# Mutating a nanobody against a Pseudomonas Ig domain-containing protein

The target is a bacterial Ig domain-containing protein from Pseudomonas.

Target sequence: MTKENEPTQALPPQIQAPAANTTVPSPVTISGLVPLEGATVTVEDSTGKLGVAVAIGHNWSLTVVMTPGAHHISAYVSFPVVSGSTERKFVVK

Starting nanobody, numbered sequentially rather than by an antibody scheme: QVQLQESGGGLVQPGGSLRLSCAASGDFASFKLMGWYRQAPGHQRELVAVKYNDGRAGYTESVKGRFTISRDNARKMVYLQMNSLKPEDTAVYYCNAYNYDFWSGDIDSDSYWGQGTQVTVSS

Folding the sequences together gives this model.
């Protein structure tokens, strides 16, 4: 009954594609779900921002040209309130 | 099941103010996340403001500094104070409530919507 100190009110987006640790071609479609319809998702990696997607309903999608090799991205809701991030690793061929 | 009812819309002059109210009812308190969307003719519905139950609020850029969302958890109410209204704020405004259990198990979300209240900003 004592959930008042639970810090998880701004839920991060889910990443559905690419599937973790798979190999995909470029351009890469990075996509998933947000808890709140119409939220904005920002996707980044170690080089900085890869792009921004405004969800249609709960679904967000970003297509980005990426170099071959291993990639580690993070996604977070940047609007309406900054969320925690979800991370994904995959390989681009 | 949550039921939502909006009120407080109307016709107002540019620069005027309105306060929208949304009452939630039912056995679930969808007070964990509540917000306001708007839809103008010929446009997709857009997110305007949201209030999380931890006190955080977010606003779309075009309303920042003019609109304030607030929440009364005891009464299961959310409000949108709209100041300095502009013609481009003309829309049907919808209240929305959301359950944080959205990610638990599968993608079953209880996103519930009111019927909408018209706001018209015109001289």
């Amino acid at each position: 009954m004592t959930k008042e100190n639970e810090p998880t009110q701004a839920l991060p987006p889910q990443i559905q594609a690419p599937a973790a640790n798979t190999t995909v071609p470029s351009p890469v479609t990075i996509s998933g779900l947000v808890p709140l319809e119409g939220a904005t998702v920002t996707v980044e990696d170690s080089t900085g921002k890869l792009g921004v997607a405004v969800a249609i309903g709960h679904n967000w999608s970003l297509t980005v040209v990426m170099t071959p090799g291993a990639h580690h991205i993070s996604a977070y809701v940047s609007f309406p309130v900054v969320s925690g991030s979800t991370e994904r690793k995959f390989v681009v061929k | 099941q949550v039921q939502l009812q909006e009120s407080g819309g109307g016709l107002v002059q540019p620069g005027g103010s309105l306060r929208l109210s949304c009452a939630a009812s039912g056995d679930f308190a969808s007070f964990k996340l509540m917000g306001w969307y708007r839809q103008a003719p010929g446009h997709q519905r857009e997110l305007v403001a949201v209030k999380y139950n931890d006190g955080r609020a977010g606003y779309t850029e075009s309303v920042k500094g003019r609109f304030t969302i607030s929440r009364d958890n005891a009464r299961k109410m959310v409000y949108l104070q709209m100041n300095s209204l502009k013609p481009e704020d003309t829309a049907v405004y919808y209240c929305n409530a959301y359950n944080y259990d959205f990610w638990s198990g599968d993608i079953d979300s209880d996103s519930y919507w009111g019927q909408g209240t018209q706001v018209t900003v015109s001289s």

All structures and outcomes here are computed: they are plausible predictions, unverified by measurement.

1. True or false: mutating the starting binder from G to W at position 58 (CDR2) and F to R at 102 (CDR3) changes binding very little. False; predicted binding deteriorates. Originally, G58 grazes target P80 and V81, and F102 rests on target P35. The variant cannot be placed reliably, so its contacts are unknown. Crowding at 58 or a charge beside proline could be responsible.

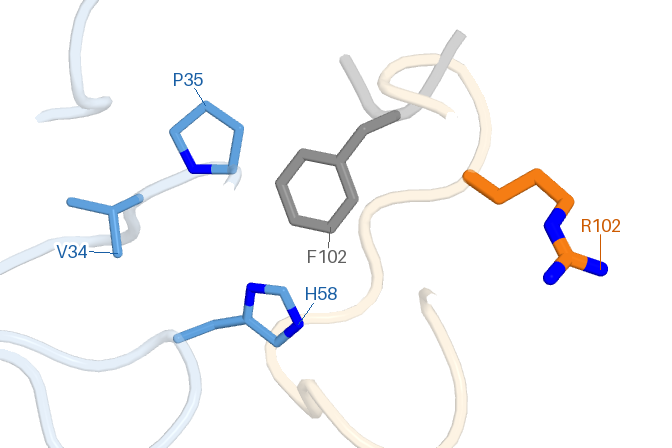
F to R at 102, overlaid on the earlier pose near target V34, P35 and H58, with the old side chain gray, the new one orange and target residues blue. Throughout, dashed lines are the polar contacts of just the one model drawn; the text counts only contacts that most of the models share.

2. Would the binder bind better or worse after Y to M at position 52, Y to N at 100 and W to H at 103? Worse, the model suggests. In the reference (the best design so far), CDR2's Y52 meets target Q9, A10 and V81. In CDR3, Y100 brushes target L11, while W103 covers L11, Q14 and L33 through P35. Shrinking three aromatics may remove too much nonpolar surface, though no dependable pose emerges to show it.

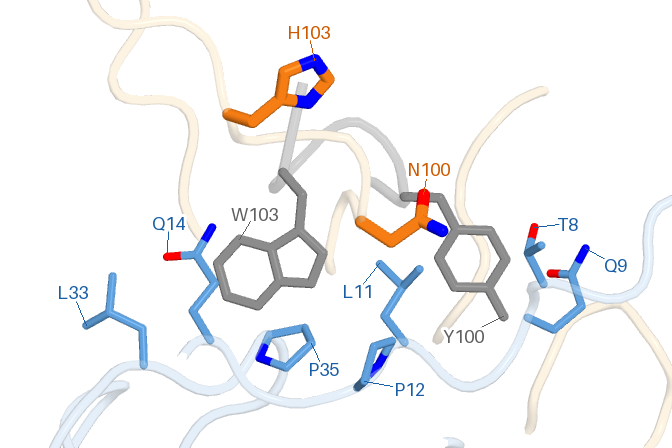
W to H at 103 and Y to N at 100, overlaid on the earlier pose near target L11, Q14, L33 and P35.

3. In what direction, if any, would Y to F at position 100 and W to L at 103 move binding? Neither way; predicted binding stays put. F100 has no lasting contact, and L103 keeps only a light touch on target L11. The tryptophan's broad footprint thus appears dispensable, which the contacts do not explain. The reference stands.

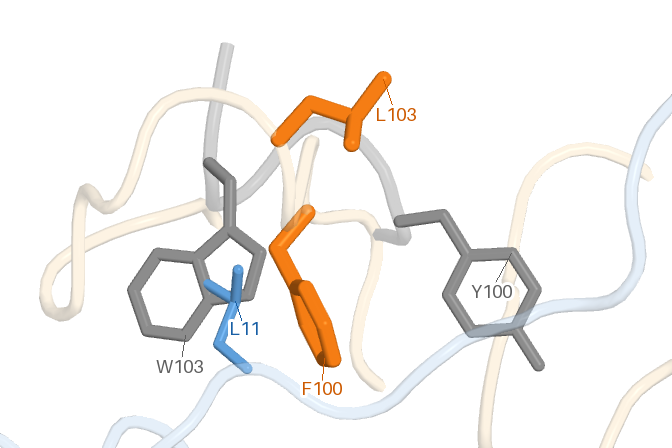
W to L at 103 and Y to F at 100 near target L11, with the old binder overlaid on the new pose.

4. Is S to D at position 111, in CDR3, worth making? Not for binding; no change is expected. Unlike the serine, D111 hydrogen-bonds to target H58, and framework W113 now meets target E37. However, the new negative charge also lies near E37, and repulsion may cancel the gains.

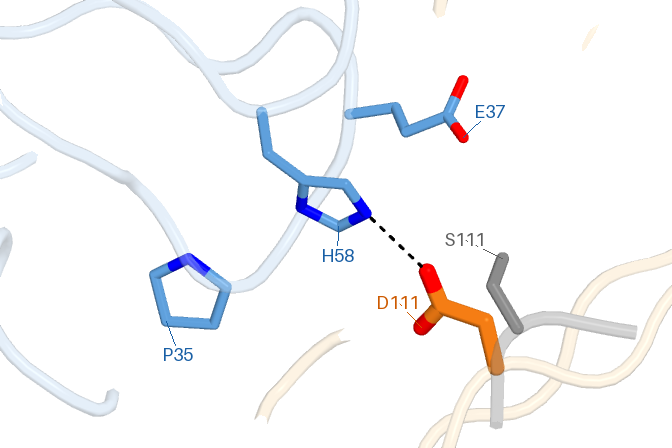
S to D at 111 beside target P35, E37 and H58.

5. What is the binding consequence of Y to S at position 98, Y to F at 100 and S to R at 111? None, as modelled. The binder settles differently: CDR3 position 98 gives up target P35, F100 takes up target P35 and L36, and R111 skims L36. F102 gains a backbone hydrogen bond with target L11, while Y52 leaves target A10. These trades seem to balance, and the starting design remains the reference.

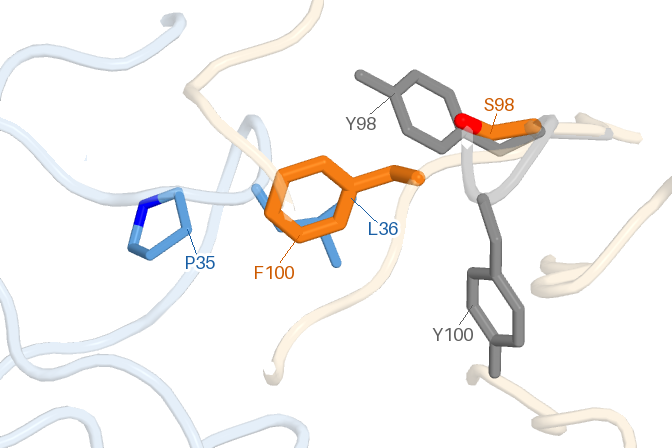
Y to F at 100 and Y to S at 98 near target P35 and L36, with the old binder overlaid on the new pose.

6. True or false: K to F at position 32 (CDR1) and I to Y at 107 (CDR3) leave binding almost unchanged. False; predicted binding improves. I107 reaches only target L33, whereas Y107 spreads across target Q14, L33, V34, P35 and H58. Y100 also settles against target L11 and P35. A broad ring plausibly suits this largely nonpolar patch. Position 32 makes no steady contact either way, but an indirect contribution remains possible. Both mutations enter the reference.

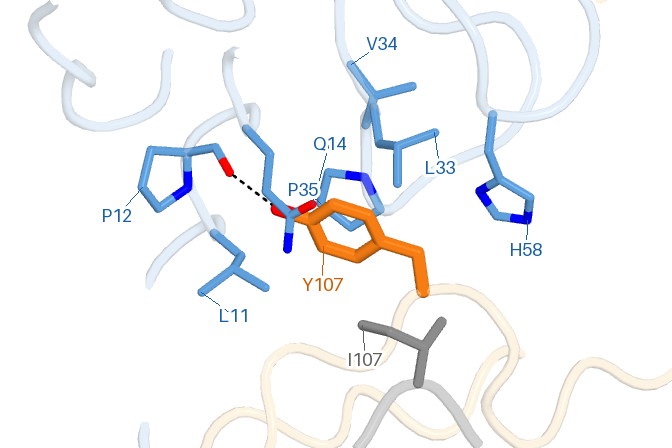
I to Y at 107 among target Q14, L33, V34, P35 and H58, with the old binder overlaid on the new pose.

7. Would binding be better or worse after Y to W at position 98 and Y to F at 100? Worse, by prediction. Y98 lies against target P35 and hydrogen-bonds to its backbone; W98 only brushes target P35 and H58. F100 loses the tyrosine's contacts with target L11 and P35. Excess bulk at 98 or the missing hydroxyls may be the cause.

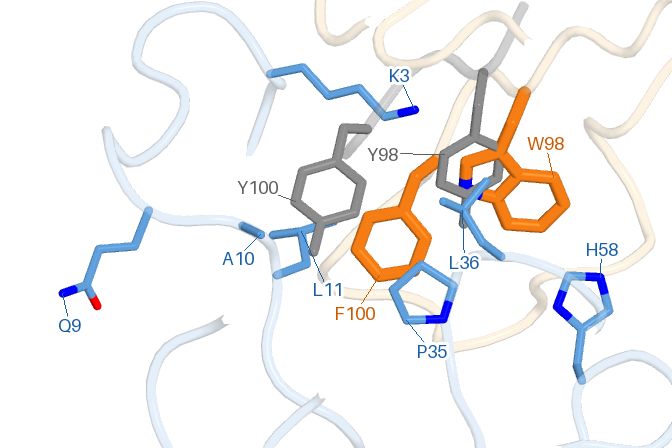
Y to W at 98 and Y to F at 100 near target L11, P35 and H58.

8. Which way, if any, would A to L at position 57, Y to R at 59 and W to N at 103 move binding? Sharply downward, in the model. In the reference, CDR2's A57 and Y59 skirt the target's F79–V81 stretch, and W103 now only grazes target E6. The variant has no trustworthy placement, and losing such light contacts hardly explains so large a fall.

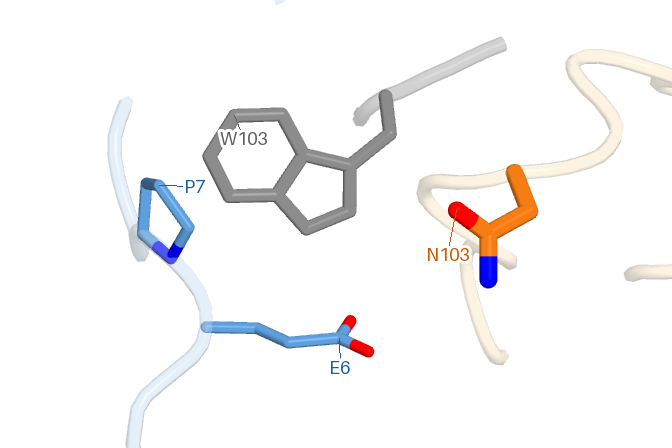
W to N at 103, overlaid on the earlier pose near target E6 and P7.

9. Consider L to I at position 33 (CDR1), with D to A at 106 and S to F at 109 (CDR3). Worth it? Probably, yes; a gain in binding is predicted. Where serine had no steady partner, F109 covers target L33, V34, P35 and H58, likely burying nonpolar surface. I33 keeps target L36 and adds T8. Position 106 stays clear of the target, and Y98 loses its hydrogen bond. Credit cannot yet be divided, and all three mutations carry forward.

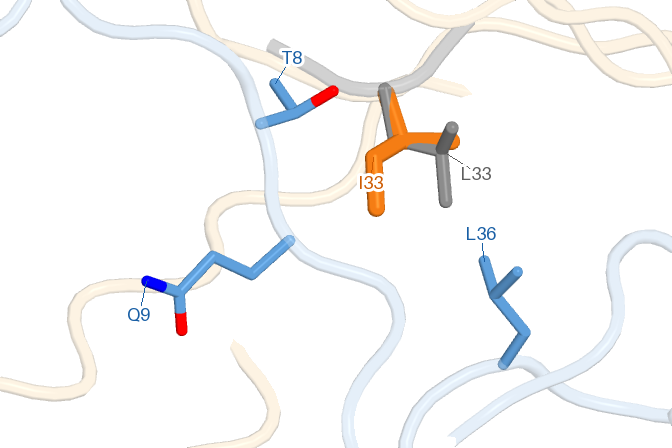
L to I at 33 beside target T8, Q9 and L36.

10. What verdict describes the effect on binding of S to K at position 30 (CDR1) and R to L at 56 (CDR2)? Decline, as predicted. L56 still meets target V81, but its side chain cannot supply a hydrogen bond like the one R56 makes to the target T8 backbone. Binder I33 and N53 also lose their hold on T8, and K30 drops serine's faint contact with target E4. Y52 gains target Q9, apparently too little to compensate.

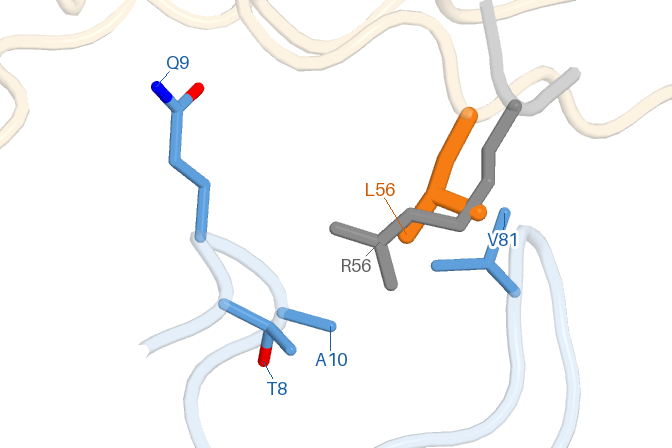
R to L at 56 near target T8, Q9, A10 and V81.

11. True or false: Y to W at position 100 and F to I at 109 hardly affect binding. False; binding is expected to deteriorate. W100 keeps target L11 and trades T8 for Q9, while I33 and N53 also leave target T8. Of the phenylalanine's partners, I109 retains only target P35, suggesting that nonpolar character alone may not replace a ring's reach.

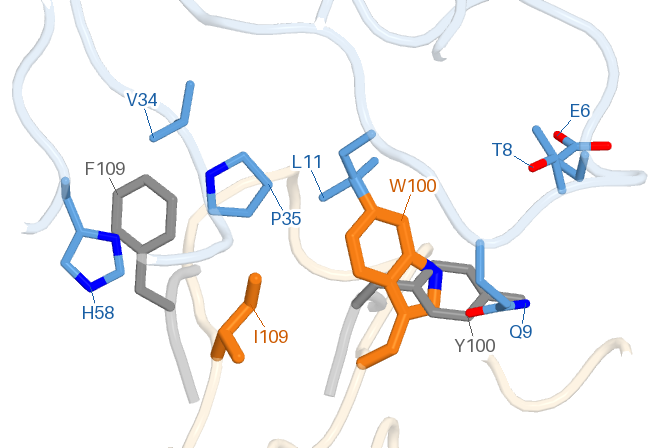
Y to W at 100 and F to I at 109 near target T8, Q9, L11, V34, P35 and H58.

12. Would the binder do better or worse after I to L at position 33, restoring the original residue? Much worse, the model indicates. Leucine still touches target L36, as V50 now does too, but both it and N53 lose target T8. This lone mutation shows that isoleucine matters here. The two residues are isomers, so shape is the likely reason: branching nearer the backbone may position CDR1 more favorably.

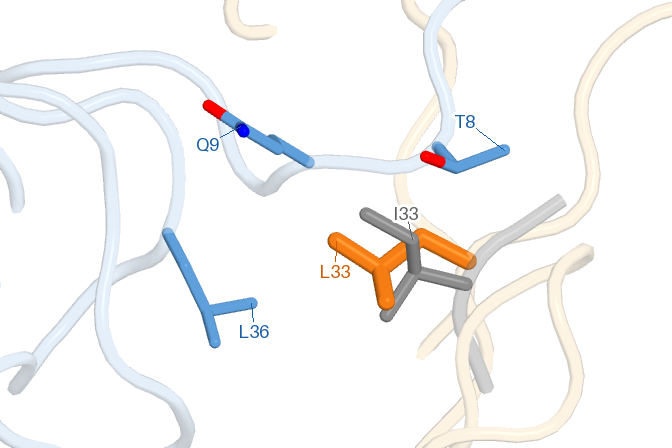
I to L at 33 near target T8, Q9 and L36.

13. In what direction, if any, would Y to F at position 59 and D to I at 101 (CDR3) shift binding? Downward, by prediction. Position 59 just reaches target F79 either way, and 101 has no lasting contact before or after. I33 and N53 again slip off target T8, hinting at an indirect effect on the loops.

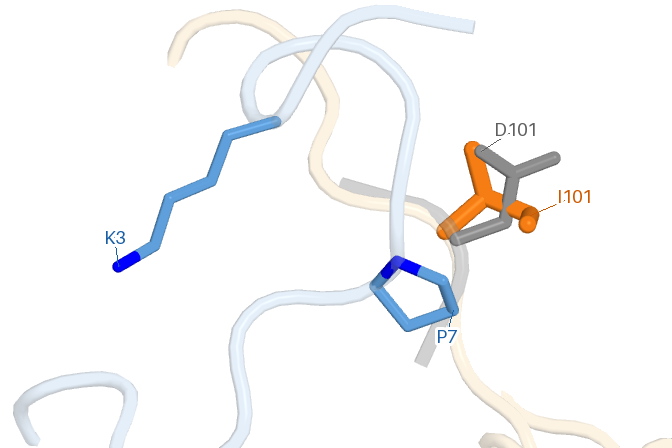
D to I at 101 near target K3 and P7.

14. Is Y to V at position 98 worth making? It seems so; predicted binding rises. Valine only skims target P35 and L36, where tyrosine sat firmly. Yet Y107 gains a hydrogen bond to the target L33 backbone, F102 reaches target P7, and V50 meets target L36. The smaller side chain may let its neighbors settle. I33 and N53 lose target T8 here too, so that loss alone cannot explain the earlier declines. This variant becomes the reference.

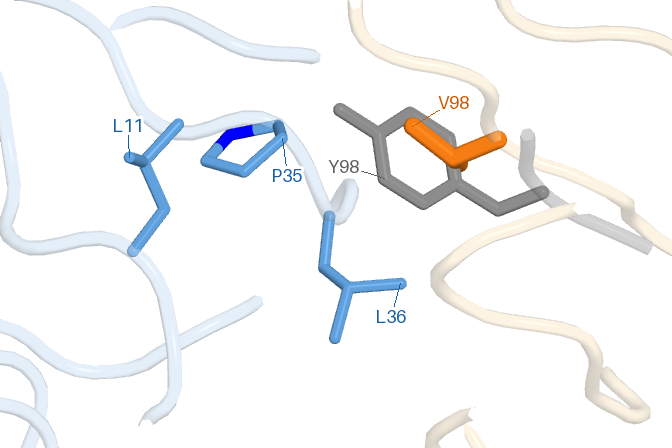
Y to V at 98 near target L11, P35 and L36.

15. Give a verdict on the binding consequence of A to F at position 29 (CDR1), F to T at 109 and D to E at 110. Decline, and a large one is predicted. Positions 29 and 110 have no steady contacts before or after. T109 merely grazes target P35, giving up V34 and H58, and Y107 loses its bond to target L33. New CDR1 contacts with target Q9 do not compensate. The lost ring is the likeliest cause, though it is not tested alone.

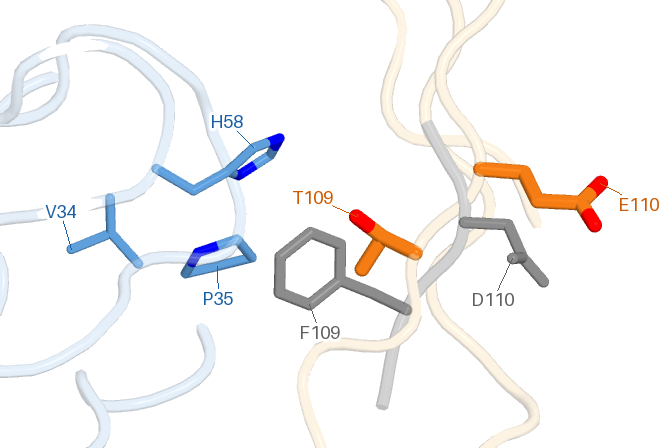
F to T at 109 and D to E at 110 near target V34, P35 and H58.

16. True or false: Y to R at position 52 and F to S at 102 change binding very little. True, as modelled. Arginine's long side chain preserves the contacts with target A10 and V81 and adds a hydrogen bond to the V82 backbone. That may offset S102 letting go of target P7. The reference is unchanged.

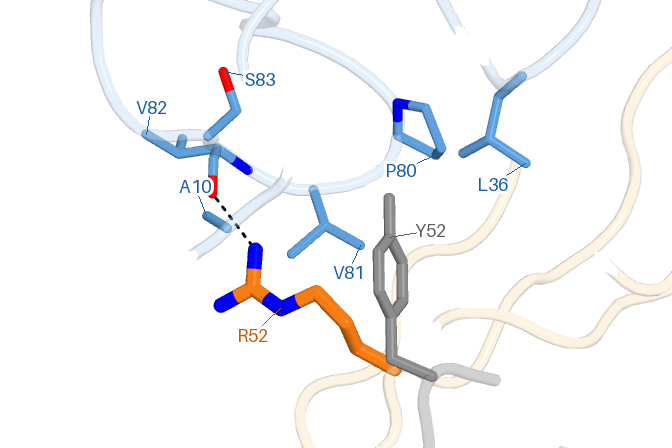
Y to R at 52 beside target A10, V81 and V82.

17. Would binding be better or worse after D to H at position 54 (CDR2) and F to Y at 109? Worse, it is predicted. Position 54 brushes target Q9 either way. Y109 keeps target V34 and H58 but exchanges P35 for L33. The binder moves, and Y107 loses target P13 and its hydrogen bonds to the target P12 and L33 backbones. The added hydroxyl may disturb the fit of these neighboring rings.

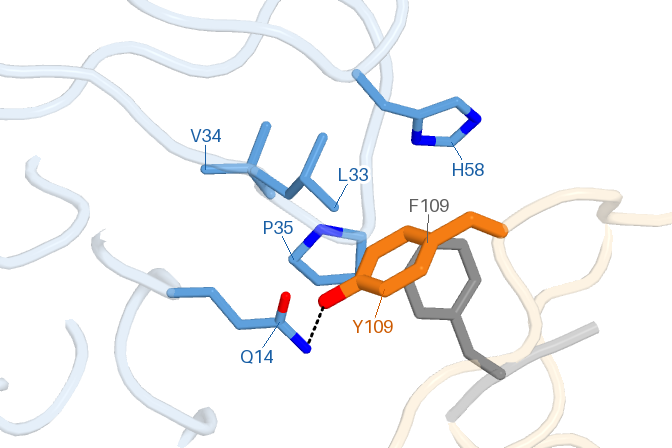
F to Y at 109 near target L33, V34, P35 and H58, with the old binder overlaid on the new pose.

18. Where, if anywhere, would I to L at position 33, Y to N at 100 and F to Y at 102 take binding? Far downward, in the prediction. Binder L33 still meets target L36, N100 still meets target L11, and Y102 adds L11 to its contact with target P7. These contacts do not explain the fall, but it echoes the cost of leucine at 33 in variant 12.

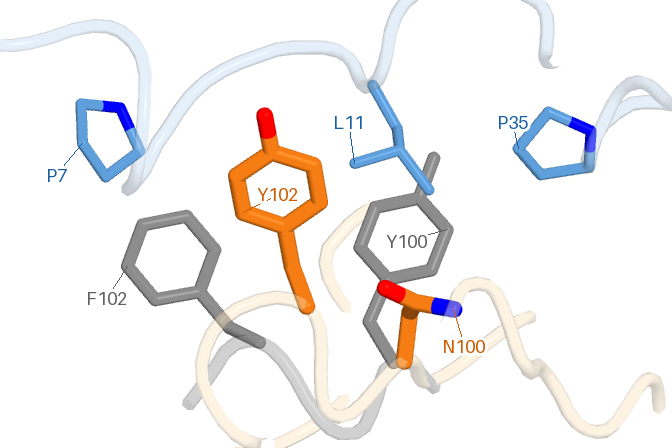
F to Y at 102 and Y to N at 100 near target P7, L11 and P35.

The best design is variant 14, with a confidently modelled interface and predicted binding far better than the start. It carries K to F at 32, L to I at 33, Y to V at 98, D to A at 106, I to Y at 107 and S to F at 109.

Final sequence: QVQLQESGGGLVQPGGSLRLSCAASGDFASFFIMGWYRQAPGHQRELVAVKYNDGRAGYTESVKGRFTISRDNARKMVYLQMNSLKPEDTAVYYCNAVNYDFWSGAYDFDSYWGQGTQVTVSS

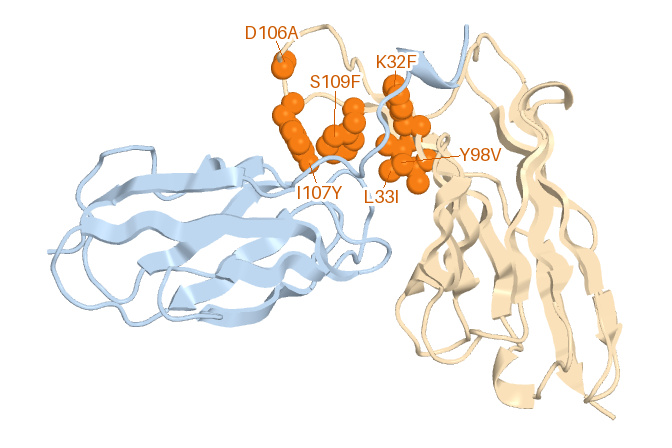
The final complex, with the target pale blue, the binder pale orange and side chains that differ from the start as orange spheres.

The predictions favor two CDR3 rings on the target's largely nonpolar patch. Tyrosine at 107 covers target L11, P13, Q14 and L33 and hydrogen-bonds to the P12 and L33 backbones, while phenylalanine at 109 covers target V34, P35 and H58. Beside target L36, they favor isoleucine at 33 and compact valine at 98, the two choices supported by single mutations.

Around this core, framework Y37, R45 and W113 hold target E37, with R45 supplying the opposite charge. Nonpolar L47 and V50 cover the target's F79–P80 loop, and Y52 and R56 meet target V81, although arginine also appears tolerated at 52. Y100 and F102 rest on target L11 and P7.

The predictions argue against leucine at 33 and a return to large aromatics at 98. Less directly, since other mutations accompany them, they discourage replacing F109 with isoleucine, threonine or tyrosine, or R56 with leucine.